# Editing a minibinder against a bacterial NERD domain-containing protein

Target, a bacterial NERD domain-containing protein: MNGAFDLEAFKRASLPRSYHAAQRELQTAHELERLSDGKKAYFELENMLGGTYHLTADEVFWQDGTLIIQEAKNSSRGKLPSLGDIQDGLFKLLLFANIDTLYLDDVAIPFRVQLKLTGNLDGQLTLPATQETRTQYVKHNQLSRGAQQMLDLLNLEAQENPRLEIVIHG

Starting binder: GKLSLEEFLEATRAFIEFLKEAAKNAKDKKKPPPTKKELEEALEELFGPDAGLDESLISDIIVMFEEFAKVLSN

Here is the predicted structure of the unmutated complex.
Amino acid sequence: MNGAFDLEAFKRASLPRSYHAAQRELQTAHELERLSDGKKAYFELENMLGGTYHLTADEVFWQDGTLIIQEAKNSSRGKLPSLGDIQDGLFKLLLFANIDTLYLDDVAIPFRVQLKLTGNLDGQLTLPATQETRTQYVKHNQLSRGAQQMLDLLNLEAQENPRLEIVIHG
Amino acid sequence: GKLSLEEFLEATRAFIEFLKEAAKNAKDKKKPPPTKKELEEALEELFGPDAGLDESLISDIIVMFEEFAKVLSN
């Protein structure tokens, strides 16, 4: 996977400035640098609340014409990150997911948010997923009943928030 | 104490609805936007004292509403 932000691709994905002439005076200004492993990006978001968020994320990158805003949590010795780490990432991403419109250079762009959970696991699980897929992942990795319940709750949240994706892997 | 994941998700949803209603009321000029103290009180009520949320994100939310409050008061 390309973990680095491609600034050239980001600029090419911008829509023509004429789409939102009324929004140009409220333009979210940001500087995006080429990103690699863990470098934070800064961006400003305009929202329906009449203000501008000055938000940071662990990584910002393009995937199929959509901007992905990612928070990553890791467990070096366990299978999943701590509940507190998961909650911290979720709060931030759920706020982002409820922002109506993200602008880049006066152009509304599509975006999604992603919670990336890594640990001592084999394979990948992307939520939302079917019950069968989740059950097989739980059995394969010998995850506890508590972890299974947590994955079921995370799956429901990803189903309810179309911008939210949760990726779990080793 | 610490919230379960389910309790945390419910509190987060409630806070987002609080923000949306506050923005609507301020935009419609029915109520001023929340003050910093009111935002902190809402967070404490929903998440408990010492919620442990990302300080930079909380600050961004507060600055957003303070900017909105300046516009309405002028």

The structures and binding effects described here, however plausible, are computed predictions and not measurements.

## Step 1: L5->K/R13->Y

In predicted binding, the L5->K/R13->Y variant falls far short of the starting design, which remains the reference. Before the edits, binder L5 on helix 1 nestles among target L83, M150, L153 and L154, while binder R13 forms a salt bridge with target E157. The variant cannot be placed reliably on the target, so its contacts are unknown. Putting a charge into a hydrophobic pocket is probably costly, and tyrosine cannot keep the salt bridge, but the two effects are not separated.

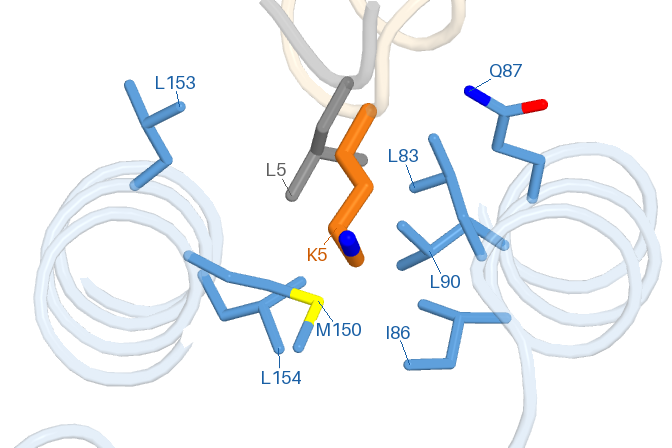
L5->K near target L83, M150, L153 and L154, with the variant laid onto the earlier pose, the old side chain gray, the new one orange and target residues blue. In every panel, a dashed line is a polar contact in that particular model; only those that persist from model to model count as bonds in the text.

## Step 2: F8->H

Relative to the reference, F8->H makes the design a better predicted binder. On helix 1, binder F8 lies against target Q87 and F91, whereas histidine keeps only Q87. A smaller, more polar ring may suit the neighbouring glutamine, though the contacts alone do not explain the gain. This variant becomes the reference.

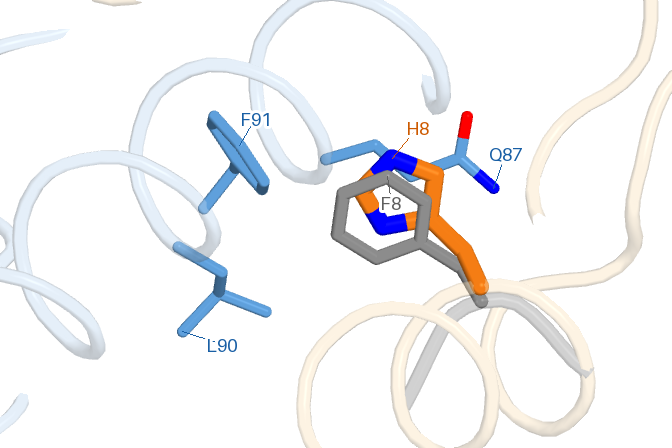
F8->H beside target Q87, L90 and F91.

## Step 3: I16->L/L53->M

Modelled engagement of the target weakens with I16->L/L53->M. Binder position 16 on helix 1 still meets target L94, L95 and N98, and loop position 53 still meets target F91. However, the binder shifts, and its K20 loses target M48. Both edits preserve hydrophobicity, so side-chain shape at either site may be responsible. Neither is kept.

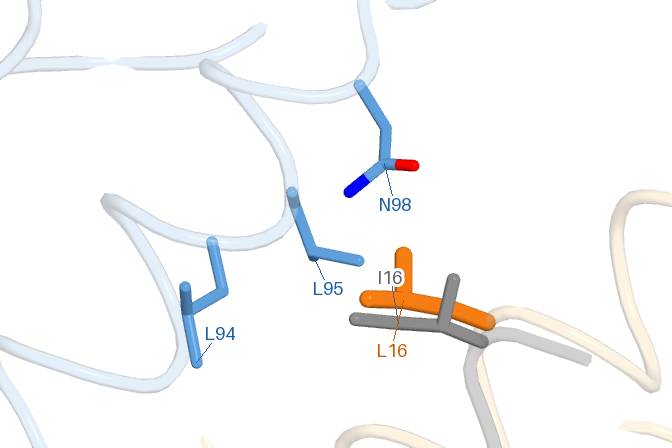
I16->L beside target L94, L95 and N98.

## Step 4: I16->Y

With I16->Y, the binder's predicted hold on the target is far looser. Isoleucine fits against target L94, L95 and N98, but tyrosine only grazes N98. The binder moves, and its K20 again loses target M48. The large ring probably cannot fit where the compact aliphatic side chain does. The reference keeps I16.

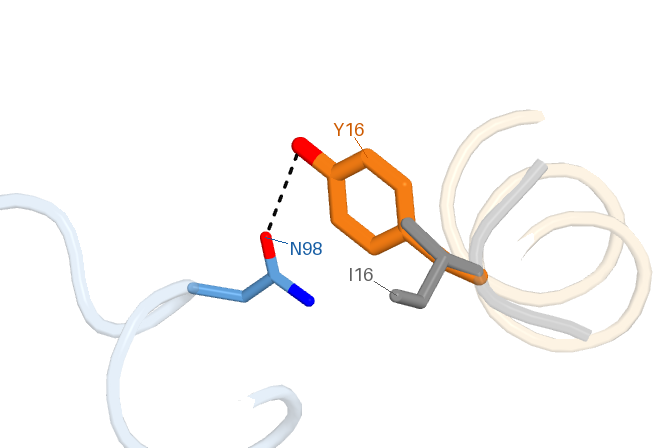
I16->Y near target N98, with the old binder laid onto the new pose.

## Step 5: L9->K/E67->I

Introduced into this binder, L9->K/E67->I is a large setback for computed binding. On helix 1, K9 retains leucine's contact with target E157 and adds a salt bridge to target E160. On helix 3, position 67 trades target Y53 for L45.

As the binder repositions, its E6 reaches target L153, its H8 reaches target F91, and its D60 pairs with target K92. Meanwhile binder R13 loses its salt bridge to target E157, and binder K20 and M64 lose target M48 and Y53, respectively. The new charge pairs apparently do not make up for the disruption, which cannot be assigned to one edit. Both are dropped.

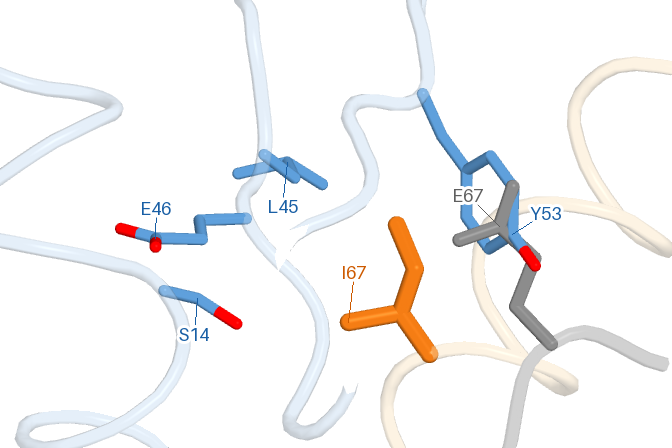
E67->I near target L45, E46 and Y53, with the old binder laid onto the new pose.

## Step 6: D60->F/V71->S

The D60->F/V71->S variant outperforms the reference in predicted binding. Both sites are on helix 3. Where D60 touches target L55, F60 lies against target Y53, K92, L95 and F96. Binder V71 has no lasting partner, whereas S71 contacts target D100 and hydrogen-bonds to its backbone.

The binder settles differently, bringing its I62 to target N47 and its V63 to target L45 and N47. Binder K20, L53 and L57 give up target M48, F91 and K92, respectively. An aromatic ring plausibly suits this largely nonpolar patch better than a carboxylate, and serine suits an exposed loop backbone, but either could drive the gain. Both edits enter the reference.

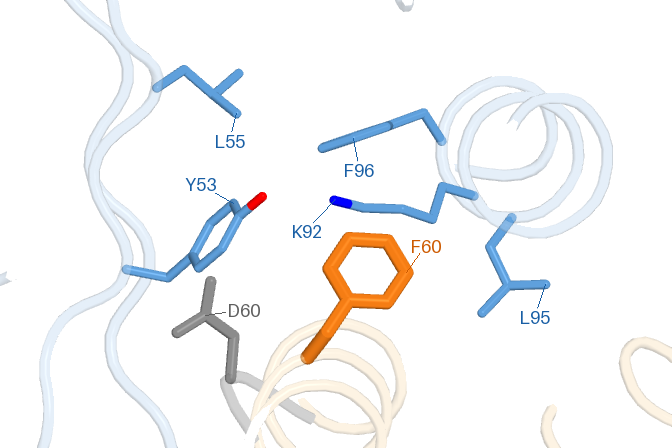
D60->F among target Y53, L55, K92, L95 and F96.

## Step 7: M64->I/F68->M

Compared with the reference, M64->I/F68->M yields a better binder in the model. On helix 3, I64 keeps methionine's contacts with target L95, F96 and I99. Binder M68 touches only target N98, where F68 also reaches L95 and I99. Elsewhere, binder F15 and L19 gain target L95, and binder K70 gains target Y103. Trimming bulk here may let helix 1 close in on target L95, although neither edit is tested alone. The pair is carried forward.

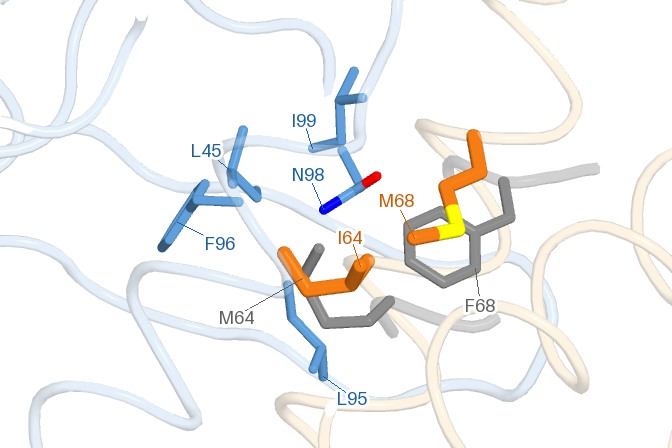
M64->I/F68->M near target L95, F96, N98 and I99.

## Step 8: K70->D

Predicted engagement of the target is essentially unchanged by K70->D. On helix 3, lysine rests against target Y103 and forms a salt bridge with target D106, while aspartate finds no stable partner. These contacts seem to contribute little, perhaps because water competes for the charged groups. The reference keeps K70.

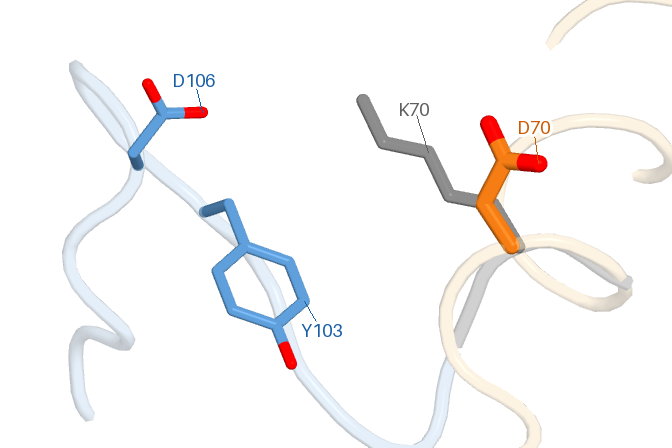
K70->D near target Y103 and D106.

## Step 9: E6->A/I61->W

The edits E6->A/I61->W leave the binder with a much looser computed hold. Position 6 on helix 1 only brushes target L153 with either side chain. On helix 3, I61 contacts target F91, but W61 meets target L95 instead, and the binder is displaced. Its L19 and F60 lose target L95 and its L43 loses target F91, while its L57 gains target K92. Crowding by tryptophan is a plausible cause, though it is not isolated from the alanine edit. Both are discarded.

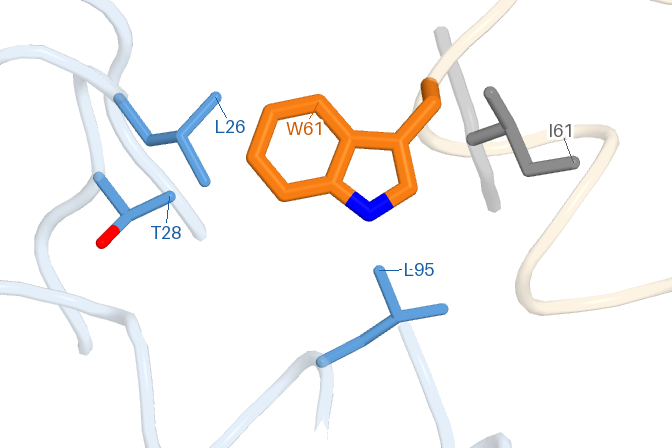
I61->W near target L26, T28 and L95, with the old binder laid onto the new pose.

## Step 10: F47->M

In this binder, F47->M is a neutral change for predicted binding. Either side chain reaches target F91 from helix 2, although binder F15 loses target L95 in the variant. A flexible hydrophobic residue seems able to stand in for the ring. The reference retains F47.

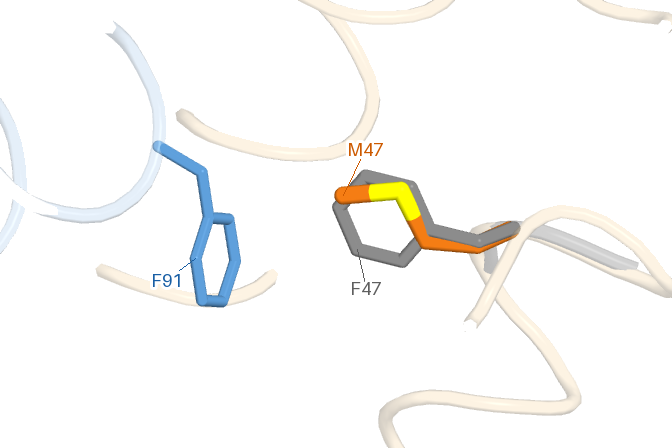
F47->M beside target F91, with the old binder laid onto the new pose.

## Step 11: H8->F/L43->M

The H8->F/L43->M variant's modelled binding parallels that of the reference. Restoring binder F8 adds target F91 to the existing Q87 contact. On helix 2, M43 touches target F91 as leucine does, while binder T12 loses it. Histidine's advantage in step 2 is not evident here, possibly because the interface has changed or the second edit offsets it. Neither edit is adopted.

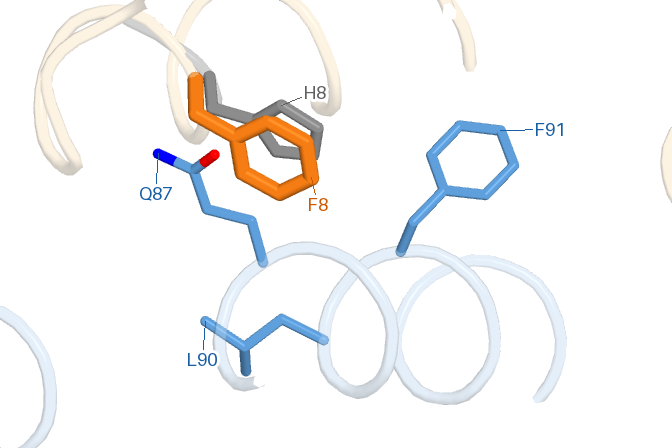
H8->F beside target Q87, L90 and F91.

## Step 12: S71->T

Relative to the reference, S71->T gives an equivalent predicted binder. Binder S71, near the end of helix 3, by now lies against target T101, and threonine reaches both T101 and Y103. Binder S73 gains a backbone hydrogen bond to target D100, while binder K70 loses target Y103. These small exchanges may cancel out. S71 stays in the reference.

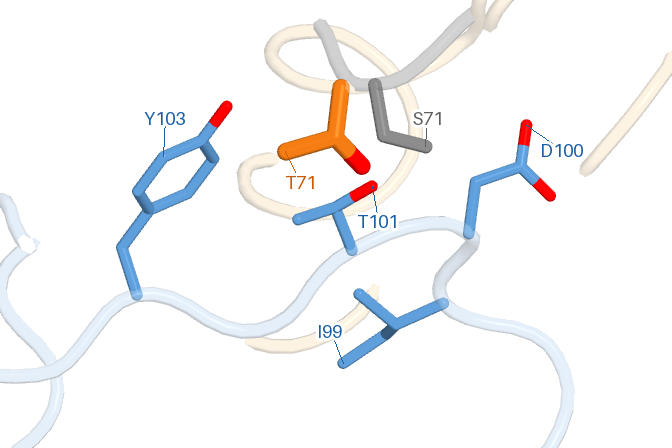
S71->T near target D100, T101 and Y103.

## Step 13: I64->T

Computed engagement of the target holds about steady with I64->T. This helix 3 position keeps target L95 and I99 but loses F96. Threonine is branched like isoleucine and has a methyl group, which may preserve enough of the fit despite its hydroxyl. The reference keeps I64.

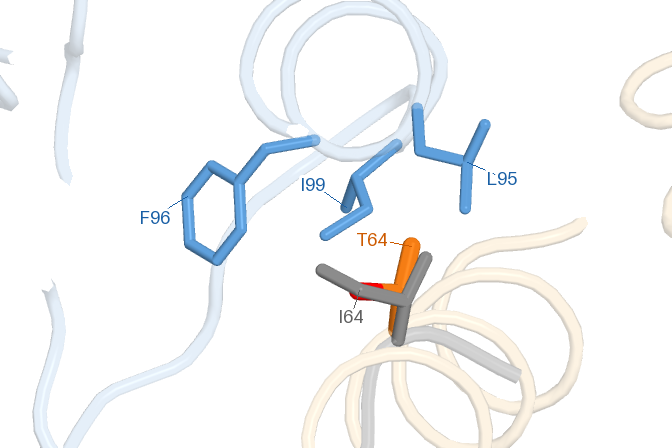
I64->T beside target L95, F96 and I99.

## Step 14: E67->K

After E67->K, the binder's expected hold is neither tighter nor looser. Both side chains contact target I99 from helix 3, and lysine also touches target L102 and hydrogen-bonds to the backbone of target Y103. The added contacts bring no clear benefit, and the sign of the charge seems to matter little here. The edit is not kept.

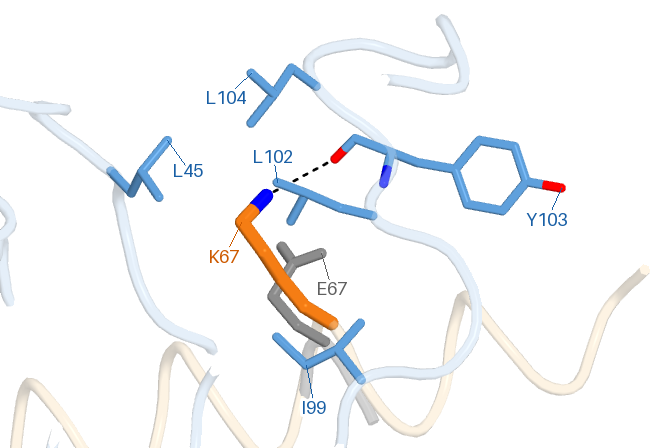
E67->K near target I99, L102 and Y103.

## Step 15: L57->Q

Introduced into helix 3, L57->Q is neutral for predicted binding. Glutamine lies against target F91 just as leucine does. Its methylene groups may supply the contact while its amide stays exposed to water. The reference retains L57.

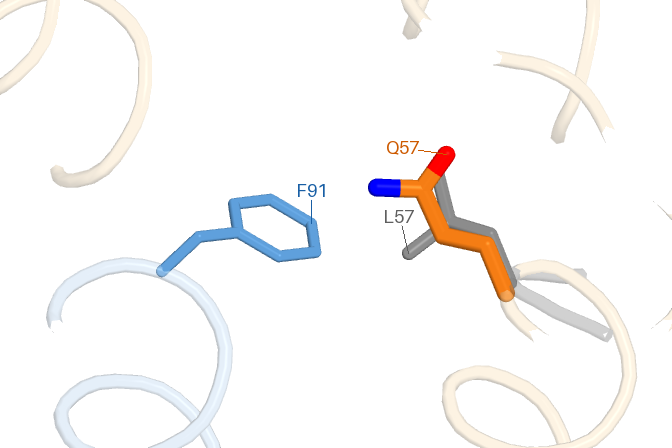
L57->Q beside target F91.

## Step 16: R13->K

The R13->K variant roughly matches the reference in computed binding. Lysine preserves the salt bridge from helix 1 to target E157 and adds one to target E160. Either positive side chain appears adequate for this acidic patch, with no evident reward for the extra pairing. The reference keeps R13.

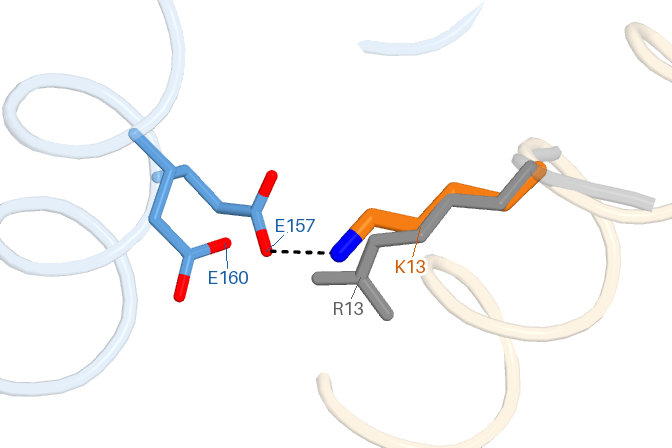
R13->K beside target E157 and E160.

## Step 17: A69->V

Against the reference, A69->V makes an equivalent binder in the model. Neither residue at this helix 3 position has a persistent contact with the target, which probably explains why the extra bulk is tolerated. The reference is unchanged.

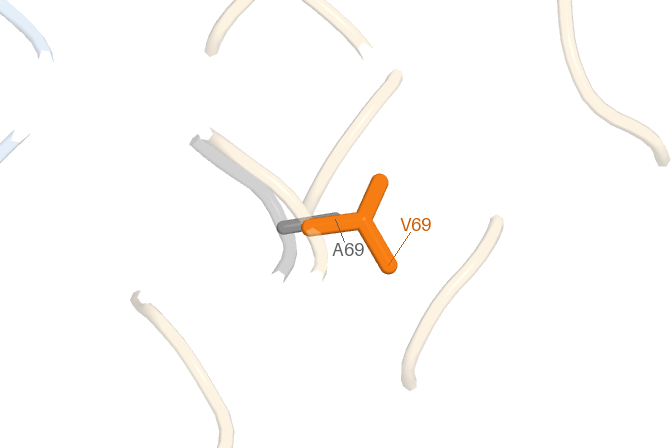
A69->V, with no target residue close enough to be drawn.

## The final design

The best design is the reference set in step 7, carrying F8->H/D60->F/M64->I/F68->M/V71->S. Its predicted binding is far better than that of the start, and its interface is modelled with confidence.

Final binder: GKLSLEEHLEATRAFIEFLKEAAKNAKDKKKPPPTKKELEEALEELFGPDAGLDESLISFIIVIFEEMAKSLSN

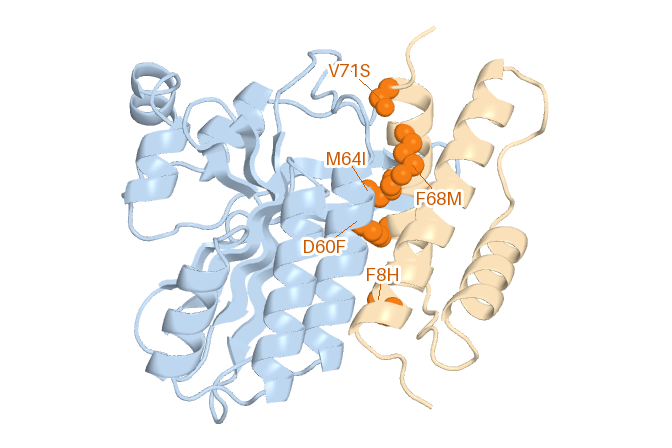
The whole final complex, with the target pale blue, the binder pale orange and side chains that differ from the start as orange spheres.

## What this target wants from a binder

The predictions favor closely fitted hydrophobic side chains around target F91, L94, L95, F96 and I99. Binder F15, I16 and L19 supply these from helix 1, L43 and F47 from helix 2, and F60, I61 and I64 from helix 3. Isoleucine is the preferred residue among those tried at binder positions 16 and 61. Phenylalanine at 60 is favored together with serine at 71, and isoleucine at 64 together with methionine at 68. There is some latitude, since the binder tolerates methionine at 47, glutamine at 57 and threonine at 64 or 71.

Along helix 1, the predictions favor keeping binder L5 in the pocket of target L83, M150, L153 and L154, and arginine or lysine at 13 opposite target E157. Histidine at binder position 8 suits target Q87, though its advantage may depend on context. Charge reversals at binder positions 67 and 70 matter little, and extra polar contacts do not reliably improve predicted binding.

The clearest thing to avoid is a bulky ring such as tyrosine at binder position 16. Tryptophan at 61 and lysine in place of the binder's L5 or L9 also accompany large predicted losses, although each is seen only alongside a second edit.